# A nanobody against Malassezia translation machinery-associated protein 16

The target is translation machinery-associated protein 16 from Malassezia.

Target sequence: MTFVLLLPDEKTHLPDLYAFHDFVTTFYLGRHDEELATLRQEQRPGRPKSKRLMELEDLQASEQQEYREGMDVPDLCNETNVALLRAWKGDPQAIPLFRFVRISSSDRDLCRVVQAGTHKQLQNA

Starting nanobody, numbered sequentially along the chain: DVQLVESGGGLVQPGGSLRLSCAYSGSSFEPYWIDWYRQAPGKERELVAGIYRSLSRPADSTNYADSVKGRFTISRDSAKNTVYLQMNSLKPEDTAVYYCNAWDYKSRRLYSYWGQGTQVTVSS

Structure prediction before any mutation:
């Protein structure tokens, strides 16, 4: 979940759910857009796609489908959760400590808590 | 070529009003997230108010620090490329340099832009 680090330090959290969708689509789902553009520009007519191009296009299609159906993401609208995520050193065993929500491109007003997070600061905030 | 220019500051008595303006410009610059911050001498810079426009809908959302809620109003005039901070019922503790800050989400830039600031002084 390194895309949280792309939020500037003076921003303690995202201001609303629509900002959250914009952030996820821009910085997570779109993280390969420059490489995809380069690979598509290099694709010669009549030649097979490179392995890398096929892999990225398959990944993009899969992540877009997940986003349409319901994507579980760290809650970046919660100030305490953002602070905990910024301090996180990448240990996968710490993931249950954080708060996660489900968002979807099919219903951009829907935000369902799927993991409340067991970190004491989330339980007392 | 991105520029933010604050104006509208000045000296005002307690209970008075001021309207600050943040005029923004720049090629392909569309600041979807604009905040007003302030900094009094010897204090840390603090968030005062913010306005956010989503990529997927035209409505703005606003937020305010508790210390200014009900007294300050942030608004945007997209036709004039300007964000306003209407400050009513001013108090001496509102004395500070006020800065606007803009983040252009659409450009994929990962840093914000700051204006030079405008001084607001509330004194009897």
């Amino acid at each position: 979940m390194t895309f949280v680090l792309l939020l500037p330090d003076e921003k303690t959290h995202l201001p609303d759910l629509y900002a959250f969708h914009d952030f996820v689509t821009t910085f997570y789902l779109g993280r390969h857009d420059e490489e995809l553009a380069t690979l598509r520009q290099e694709q010669r007519p009549g030649r097979p796609k490179s392995k890398r191009l096929m892999e990225l296009e398959d990944l993009q299609a899969s992540e877009q489908q997940e986003y349409r159906e319901g994507m579980d993401v760290p809650d970046l609208c919660n100030e305490t959760n953002v602070a905990l995520l910024r301090a996180w050193k990448g240990d996968p065993q710490a993931i249950p400590l954080f708060r996660f929500v489900r968002i979807s491109s099919s219903d951009r007003d829907l935000c369902r808590v799927v993991q409340a997070g067991t970190h004491k600061q989330l339980q007392n905030a | 070529d991105v520029q933010l220019v604050e104006s509208g500051g000045g000296l005002v008595q307690p209970g008075g009003s001021l309207r600050l303006s943040c005029a923004y410009s720049g090629s392909s610059f569309e600041p979807y997230w604009i905040d007003w911050y302030r900094q009094a001498p010897g204090k840390e810079r603090e968030l005062v108010a913010g306005i956010y426009r989503s990529l997927s809908r035209p409505a703005d959302s606003t937020n305010y620090a508790d210390s200014v809620k009900g007294r300050f109003t942030i608004s945007r005039d997209s036709a004039k490329n300007t964000v306003y901070l209407q400050m009513n019922s001013l108090k001496p503790e509102d004395t500070a340099v006020y800065y606007c800050n803009a983040w252009d989400y659409k450009s994929r830039r990962l840093y914000s832009y700051w204006g030079q600031g405008t001084q607001v002084t509330v004194s009897s």

All structures and binding effects described here are computed, not measured.

## 1. Asp35 to Leu and Tyr105 to Arg

In the mutant carrying Asp35 to Leu and Tyr105 to Arg, predicted recognition of the target is far poorer, and no reliable binding mode emerges. In the starting design, Asp35 of CDR1 forms a salt bridge with the target's Lys11, while Tyr105 of CDR3 lies against the target's helical Asp22, Phe23 and Phe27. Leucine cannot pair with a charge, and arginine is a poor substitute for an aromatic ring, so either could be responsible. The starting design remains the baseline.

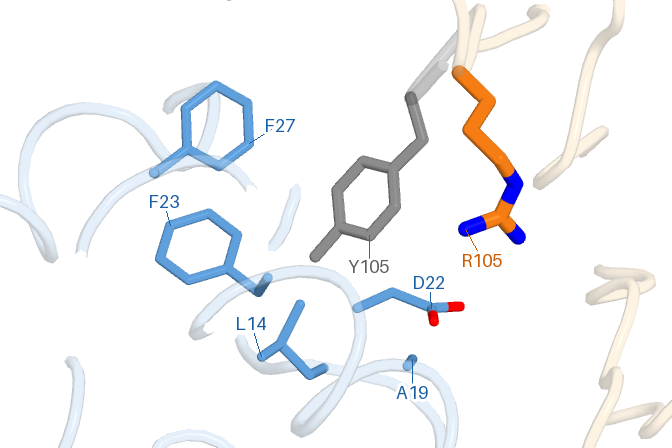
Tyr105 to Arg, overlaid on the earlier pose, with the old side chain gray, the new one orange and target residues including Asp22, Phe23 and Phe27 blue. The close-ups each come from a single predicted structure, whose polar contacts are dashed; the discussion ignores those that don't recur across predictions.

## 2. Ser56 to Asp and Tyr105 to Glu

Computed affinity following Ser56 to Asp and Tyr105 to Glu is lower. Ser56 of CDR2 hydrogen-bonds to the target's Arg108, but aspartate makes no lasting contact despite its complementary charge. Glu105 reaches the target's Thr26 and Phe27 and gives up Asp22 and Phe23. A carboxylate probably suits this aromatic and acidic surface poorly, although the two effects cannot be separated.

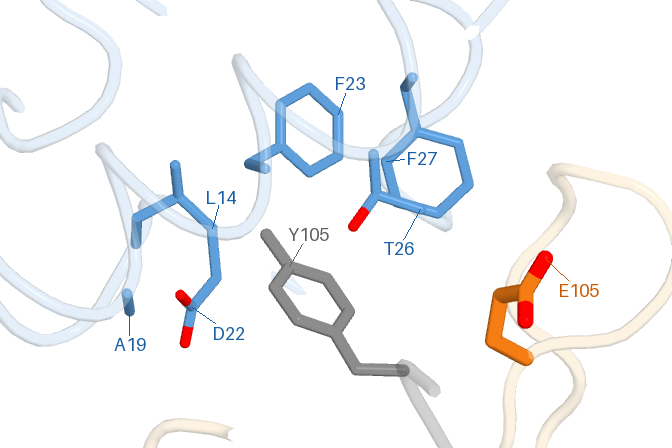
Tyr105 to Glu near the target's Asp22, Phe23, Thr26 and Phe27.

## 3. Leu55 to Ser

With Leu55 to Ser in place, the binder is predicted to underperform the baseline. This CDR2 residue keeps its backbone hydrogen bond to the target's Asp22, but trades leucine's packing against that residue for a further hydrogen bond. Even with new contacts from the binder's Asn101 and Trp114 to the target's Glu10, the exchange is unfavorable, suggesting that serine is too short here.

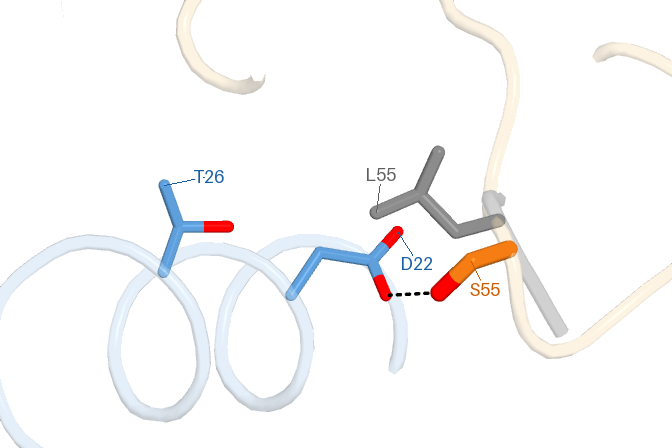
Leu55 to Ser beside the target's Asp22 and Thr26.

## 4. Ser56 to Tyr and Trp103 to Ile

With Ser56 to Tyr and Trp103 to Ile, the binder appears in the model to bind more tightly. Tyr56 rests against the target's Arg108 where serine offered a hydrogen bond, a sensible role for an aromatic ring. In CDR3, Trp103 touched the target's Pro8, whereas the smaller isoleucine meets Lys11. The binder's framework Tyr37 also gains a hydrogen bond to that lysine, and its Leu110 now contacts the target's Leu7. Neither mutation can be credited alone, and both enter the baseline.

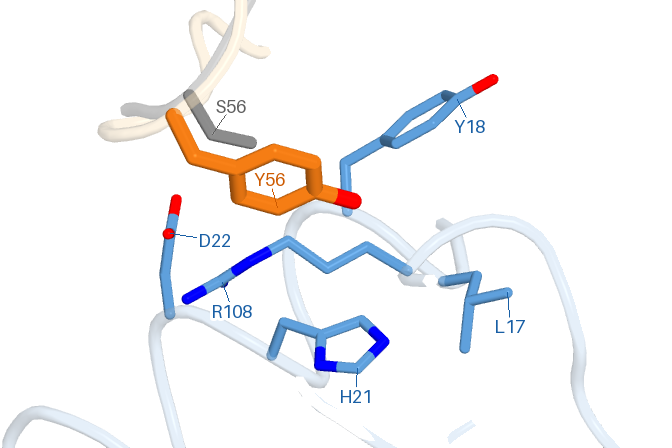
Ser56 to Tyr among the target's Tyr18, His21, Asp22 and Arg108.

## 5. Tyr52 to Asn and Arg53 to Asn

The mutant with Tyr52 to Asn and Arg53 to Asn is expected to bind far less tightly than the baseline, and it finds no convincing pose. Tyr52 of CDR2 covers the target's Pro15, Tyr18, Ala19 and Asp22 and hydrogen-bonds to the last of these, whereas Arg53 only grazes Asp22. Loss of the ring is therefore the likelier cause.

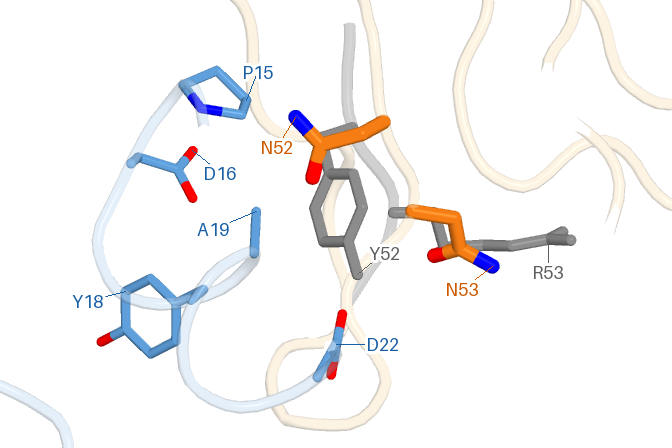
Tyr52 to Asn and Arg53 to Asn near the target's Pro15, Tyr18, Ala19 and Asp22.

## 6. Tyr52 to Asp

In the Tyr52 to Asp mutant, modelled recognition is far poorer, again without a dependable pose. This single mutation shows how much rests on position 52. Aspartate lacks the ring that covers the target's Pro15 and Ala19, and it would bring a negative charge close to the target's Asp16 and Asp22.

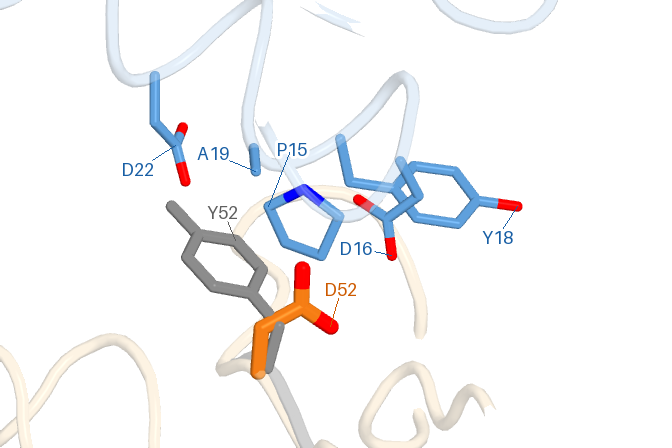
Tyr52 to Asp, overlaid on the earlier pose, with the target's Pro15, Asp16, Ala19 and Asp22.

## 7. Ser54 to Asn

Predicted affinity following Ser54 to Asn is much lower. The serine, in CDR2, hydrogen-bonds to the target's Asp22, while asparagine only brushes Tyr18 and Asp22. Distant contacts also disappear: the binder's Leu110 leaves the target's Leu7 and Phe23, and its Ser112 leaves Pro8. The site seems to need a compact hydroxyl, with a larger amide perhaps shifting the whole nanobody.

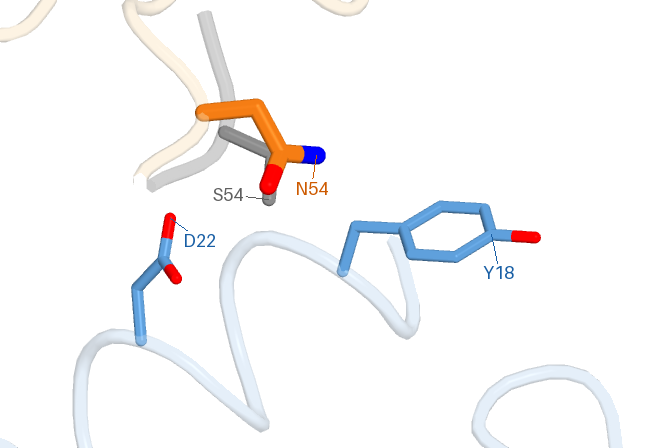
Ser54 to Asn beside the target's Tyr18 and Asp22.

## 8. Leu55 to Arg

With Leu55 to Arg in place, the binder is predicted to outperform the baseline. The backbone hydrogen bond to the target's Asp22 persists. Where leucine simply packed, arginine forms a salt bridge with Asp22 and hydrogen-bonds to that residue's backbone and to the target's Thr26. Its reach and positive charge plausibly achieve what serine could not, outweighing a lost hydrogen bond between the binder's Arg57 and the target's Tyr18. Arg55 joins the baseline.

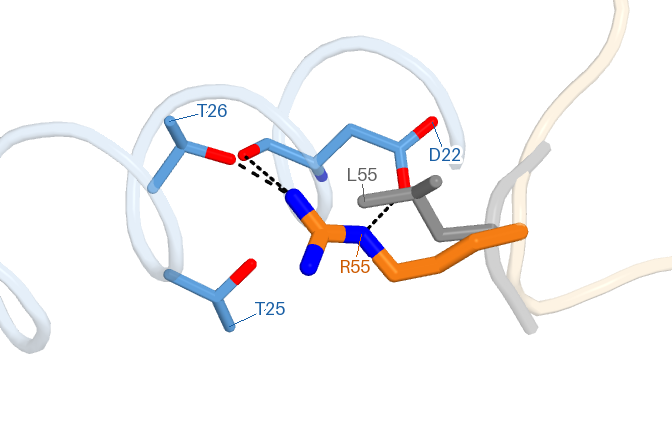
Leu55 to Arg with the target's Asp22, Thr25 and Thr26.

## 9. Tyr56 to Ile and Ser112 to Ala

With Tyr56 to Ile and Ser112 to Ala, the modelled binder holds the target less tightly. In the baseline, Tyr56 spans the target's Tyr18, His21, Asp22, Thr25 and Arg108 and hydrogen-bonds to Thr25. Isoleucine loses Asp22 and Thr25, and the salt bridge from the binder's Arg55 disappears. In CDR3, Ala112 still touches the target's Pro8 but cannot keep serine's hydrogen bond to Glu10. Either missing hydroxyl may contribute.

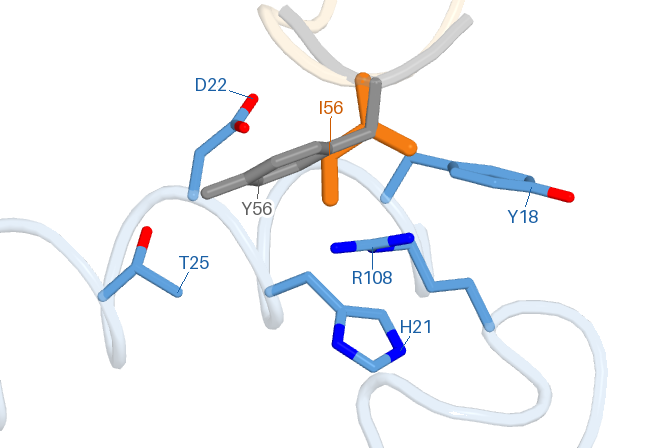
Tyr56 to Ile with the target's Tyr18, His21, Asp22, Thr25 and Arg108.

## 10. Tyr52 to Asn and Tyr56 to Ile

The mutant with Tyr52 to Asn and Tyr56 to Ile is expected to bind far less tightly than the baseline, and its placement on the target is uncertain. It lacks both CDR2 rings, which hydrogen-bond to the target's Asp22 and Thr25, respectively. Ile56 still allowed a defined complex in mutant 9, whereas Asn52 also accompanied a lost pose in mutant 5, so position 52 probably dominates.

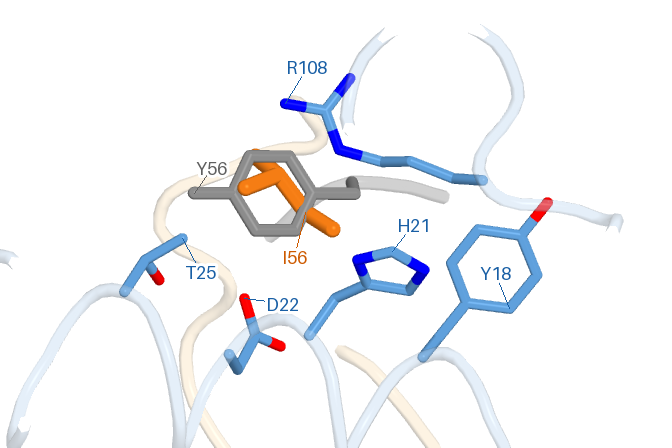
Tyr56 to Ile near the target's Tyr18, His21, Thr25 and Arg108.

## 11. Tyr105 to Glu and Leu110 to Arg

In the mutant with Tyr105 to Glu and Leu110 to Arg, computed recognition is poorer. Tyr105 lies on the target's Thr26 and Phe27, but glutamate holds no stable contact. Leu110 of CDR3 occupies a nonpolar patch formed by the target's Leu7, Pro8, Phe23 and Phe27. Arginine keeps much of this and hydrogen-bonds to the backbone of the target's Leu5 and Leu6, but loses Phe23. The new bonds apparently do not repay placing two charges against a largely hydrophobic surface.

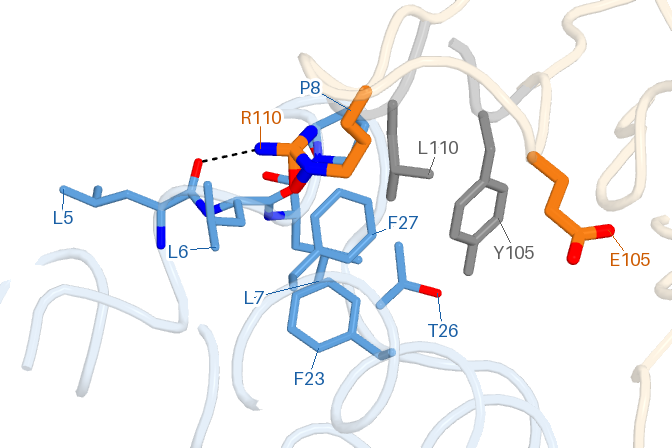
Leu110 to Arg and Tyr105 to Glu near the target's Leu5, Leu6, Leu7, Pro8, Phe23 and Phe27.

## 12. Trp33 to Phe and Tyr56 to Leu

Modelled affinity following Trp33 to Phe and Tyr56 to Leu is much lower. Trp33 of CDR1 covers the target's loop residues Leu7, Lys11, Leu14 and Pro15; the smaller phenylalanine gains Ala19 but loses Leu7. Leu56 gives up the target's Tyr18 and Thr25. The binder's Tyr37 and Asn101 also lose their hydrogen bonds to the target's Lys11. Both large aromatics may help seat the binder, though their shares are unresolved.

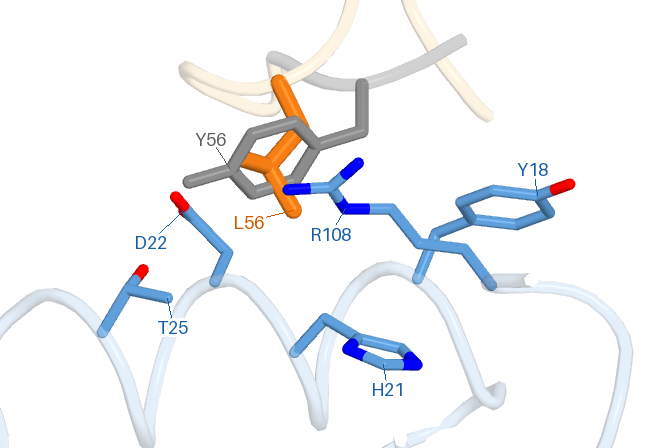
Tyr56 to Leu with the target's Tyr18, His21, Asp22, Thr25 and Arg108.

## 13. Arg57 to Lys and Tyr105 to Phe

With Arg57 to Lys and Tyr105 to Phe in place, the binder roughly matches the baseline in the predictions. Lys57 in CDR2 stays against the target's Tyr18 but lacks arginine's salt bridge to Asp16. Phe105 keeps the target's Phe27 and exchanges Thr26 for Asp22. Unless the effects cancel, that salt bridge and the tyrosine hydroxyl seem dispensable. Neither mutation is retained.

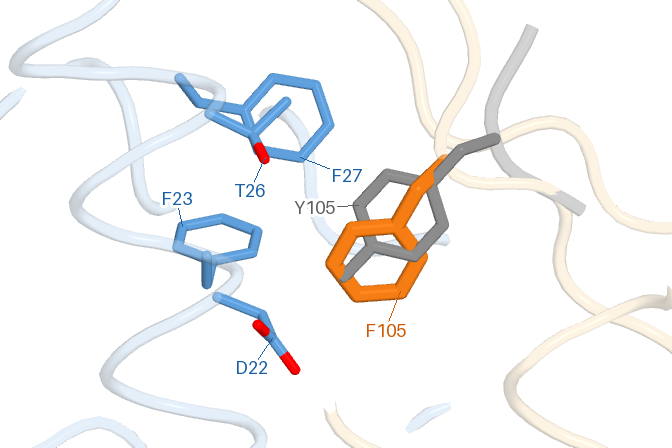
Tyr105 to Phe beside the target's Asp22, Phe23, Thr26 and Phe27.

## 14. Phe29 to Gly and Leu110 to Met

With Phe29 to Gly and Leu110 to Met, the binder is computed to grip the target more tightly. Position 29 in CDR1 has no persistent target contact with either residue. Met110 meets the same target residues as leucine, namely Leu7, Pro8, Phe23 and Phe27, while the binder's Tyr105 regains the target's Asp22. The contacts do little to explain the gain. Flexible methionine may fit the patch better, or glycine may relax CDR1. Both pass into the baseline.

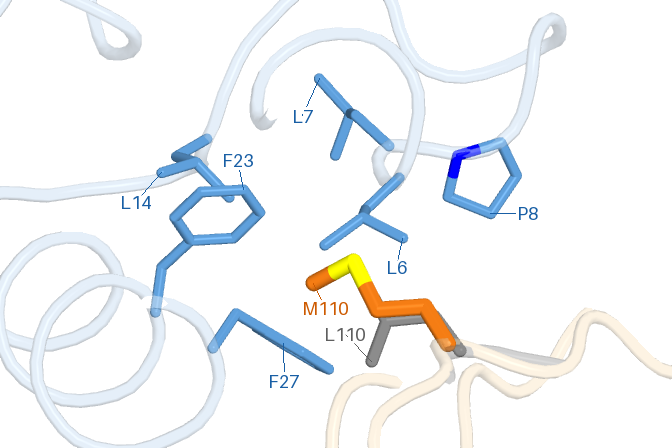
Leu110 to Met among the target's Leu7, Pro8, Phe23 and Phe27.

## 15. Arg108 to Ser

The mutant with the binder's Arg108 to Ser is expected to bind about as well as the baseline. This CDR3 arginine leans on the target's Arg31, whereas serine only skims the target's Leu6 and Phe27. The binder's neighboring Ser107 picks up a hydrogen bond to the target's Glu34. Contact between two like charges may have been worth little. The baseline keeps its arginine.

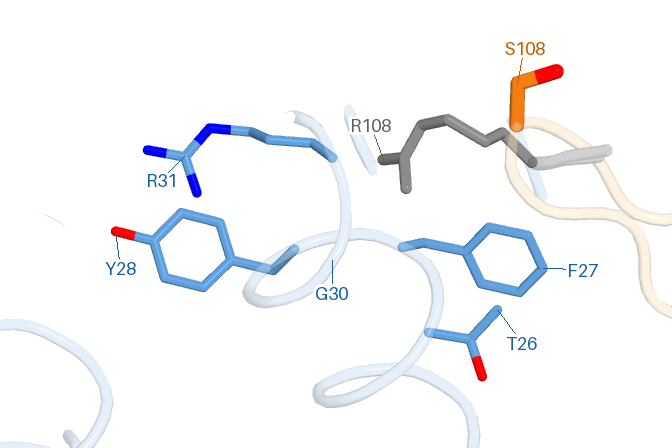
The binder's Arg108 to Ser near the target's Phe27, Gly30 and Arg31.

## 16. Tyr52 to Trp and Met110 to Lys

In the mutant with Tyr52 to Trp and Met110 to Lys, predicted recognition is poorer. Trp52 stays on the target's Pro15 but leaves Ala19, and it hydrogen-bonds to Asp16 instead of Asp22. Lys110 makes no sustained contact with the hydrophobic patch that methionine filled. A mismatched ring and a misplaced charge could each contribute, and neither is kept.

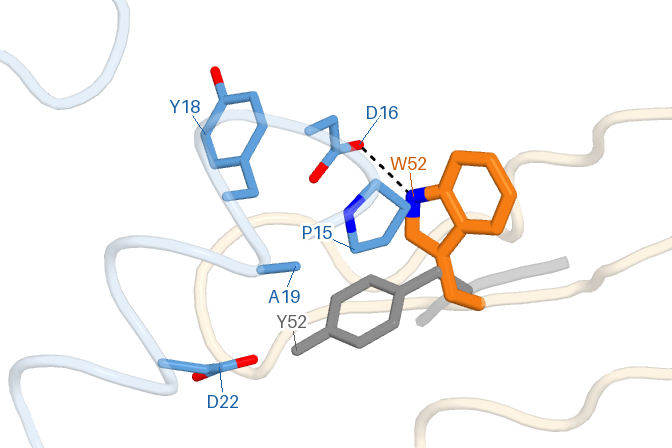
Tyr52 to Trp with the target's Pro15, Asp16, Ala19 and Asp22.

## What the predictions favor

The best design is mutant 14, which combines Phe29 to Gly, Leu55 to Arg, Ser56 to Tyr, Trp103 to Ile and Leu110 to Met. It is predicted to bind far better than the starting nanobody, through a confidently modelled interface.

Final sequence: DVQLVESGGGLVQPGGSLRLSCAYSGSSGEPYWIDWYRQAPGKERELVAGIYRSRYRPADSTNYADSVKGRFTISRDSAKNTVYLQMNSLKPEDTAVYYCNAIDYKSRRMYSYWGQGTQVTVSS

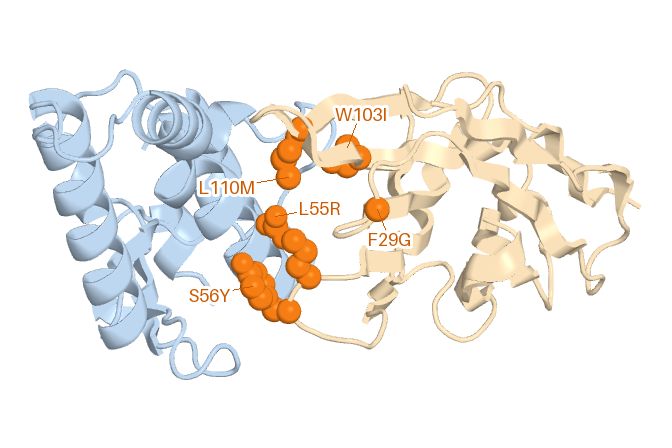
The final complex, with the target pale blue, the binder pale orange and side chains that differ from the start as orange spheres.

The predictions favor a binder whose CDR2 surrounds the target's helical Asp22. Single mutations support tyrosine at position 52, a small hydroxyl at 54 and a long, positively charged arginine at 55. Paired mutations point to tyrosine at 56, bridging the helix and the target's Arg108.

On the target's Leu7, Pro8, Phe23 and Phe27, the models prefer uncharged packing from CDR3, with an aromatic ring at 105 and methionine or leucine at 110. Around the target's Lys11 loop, the binder's Trp33 and the Asp35 salt bridge look worth preserving, although neither was mutated alone. Binder positions 57 and 108 appear more tolerant.

The predictions argue against charges at binder positions 105 and 110, replacing Tyr52, enlarging Ser54, shortening residue 55, and exchanging Tyr56 for an aliphatic side chain.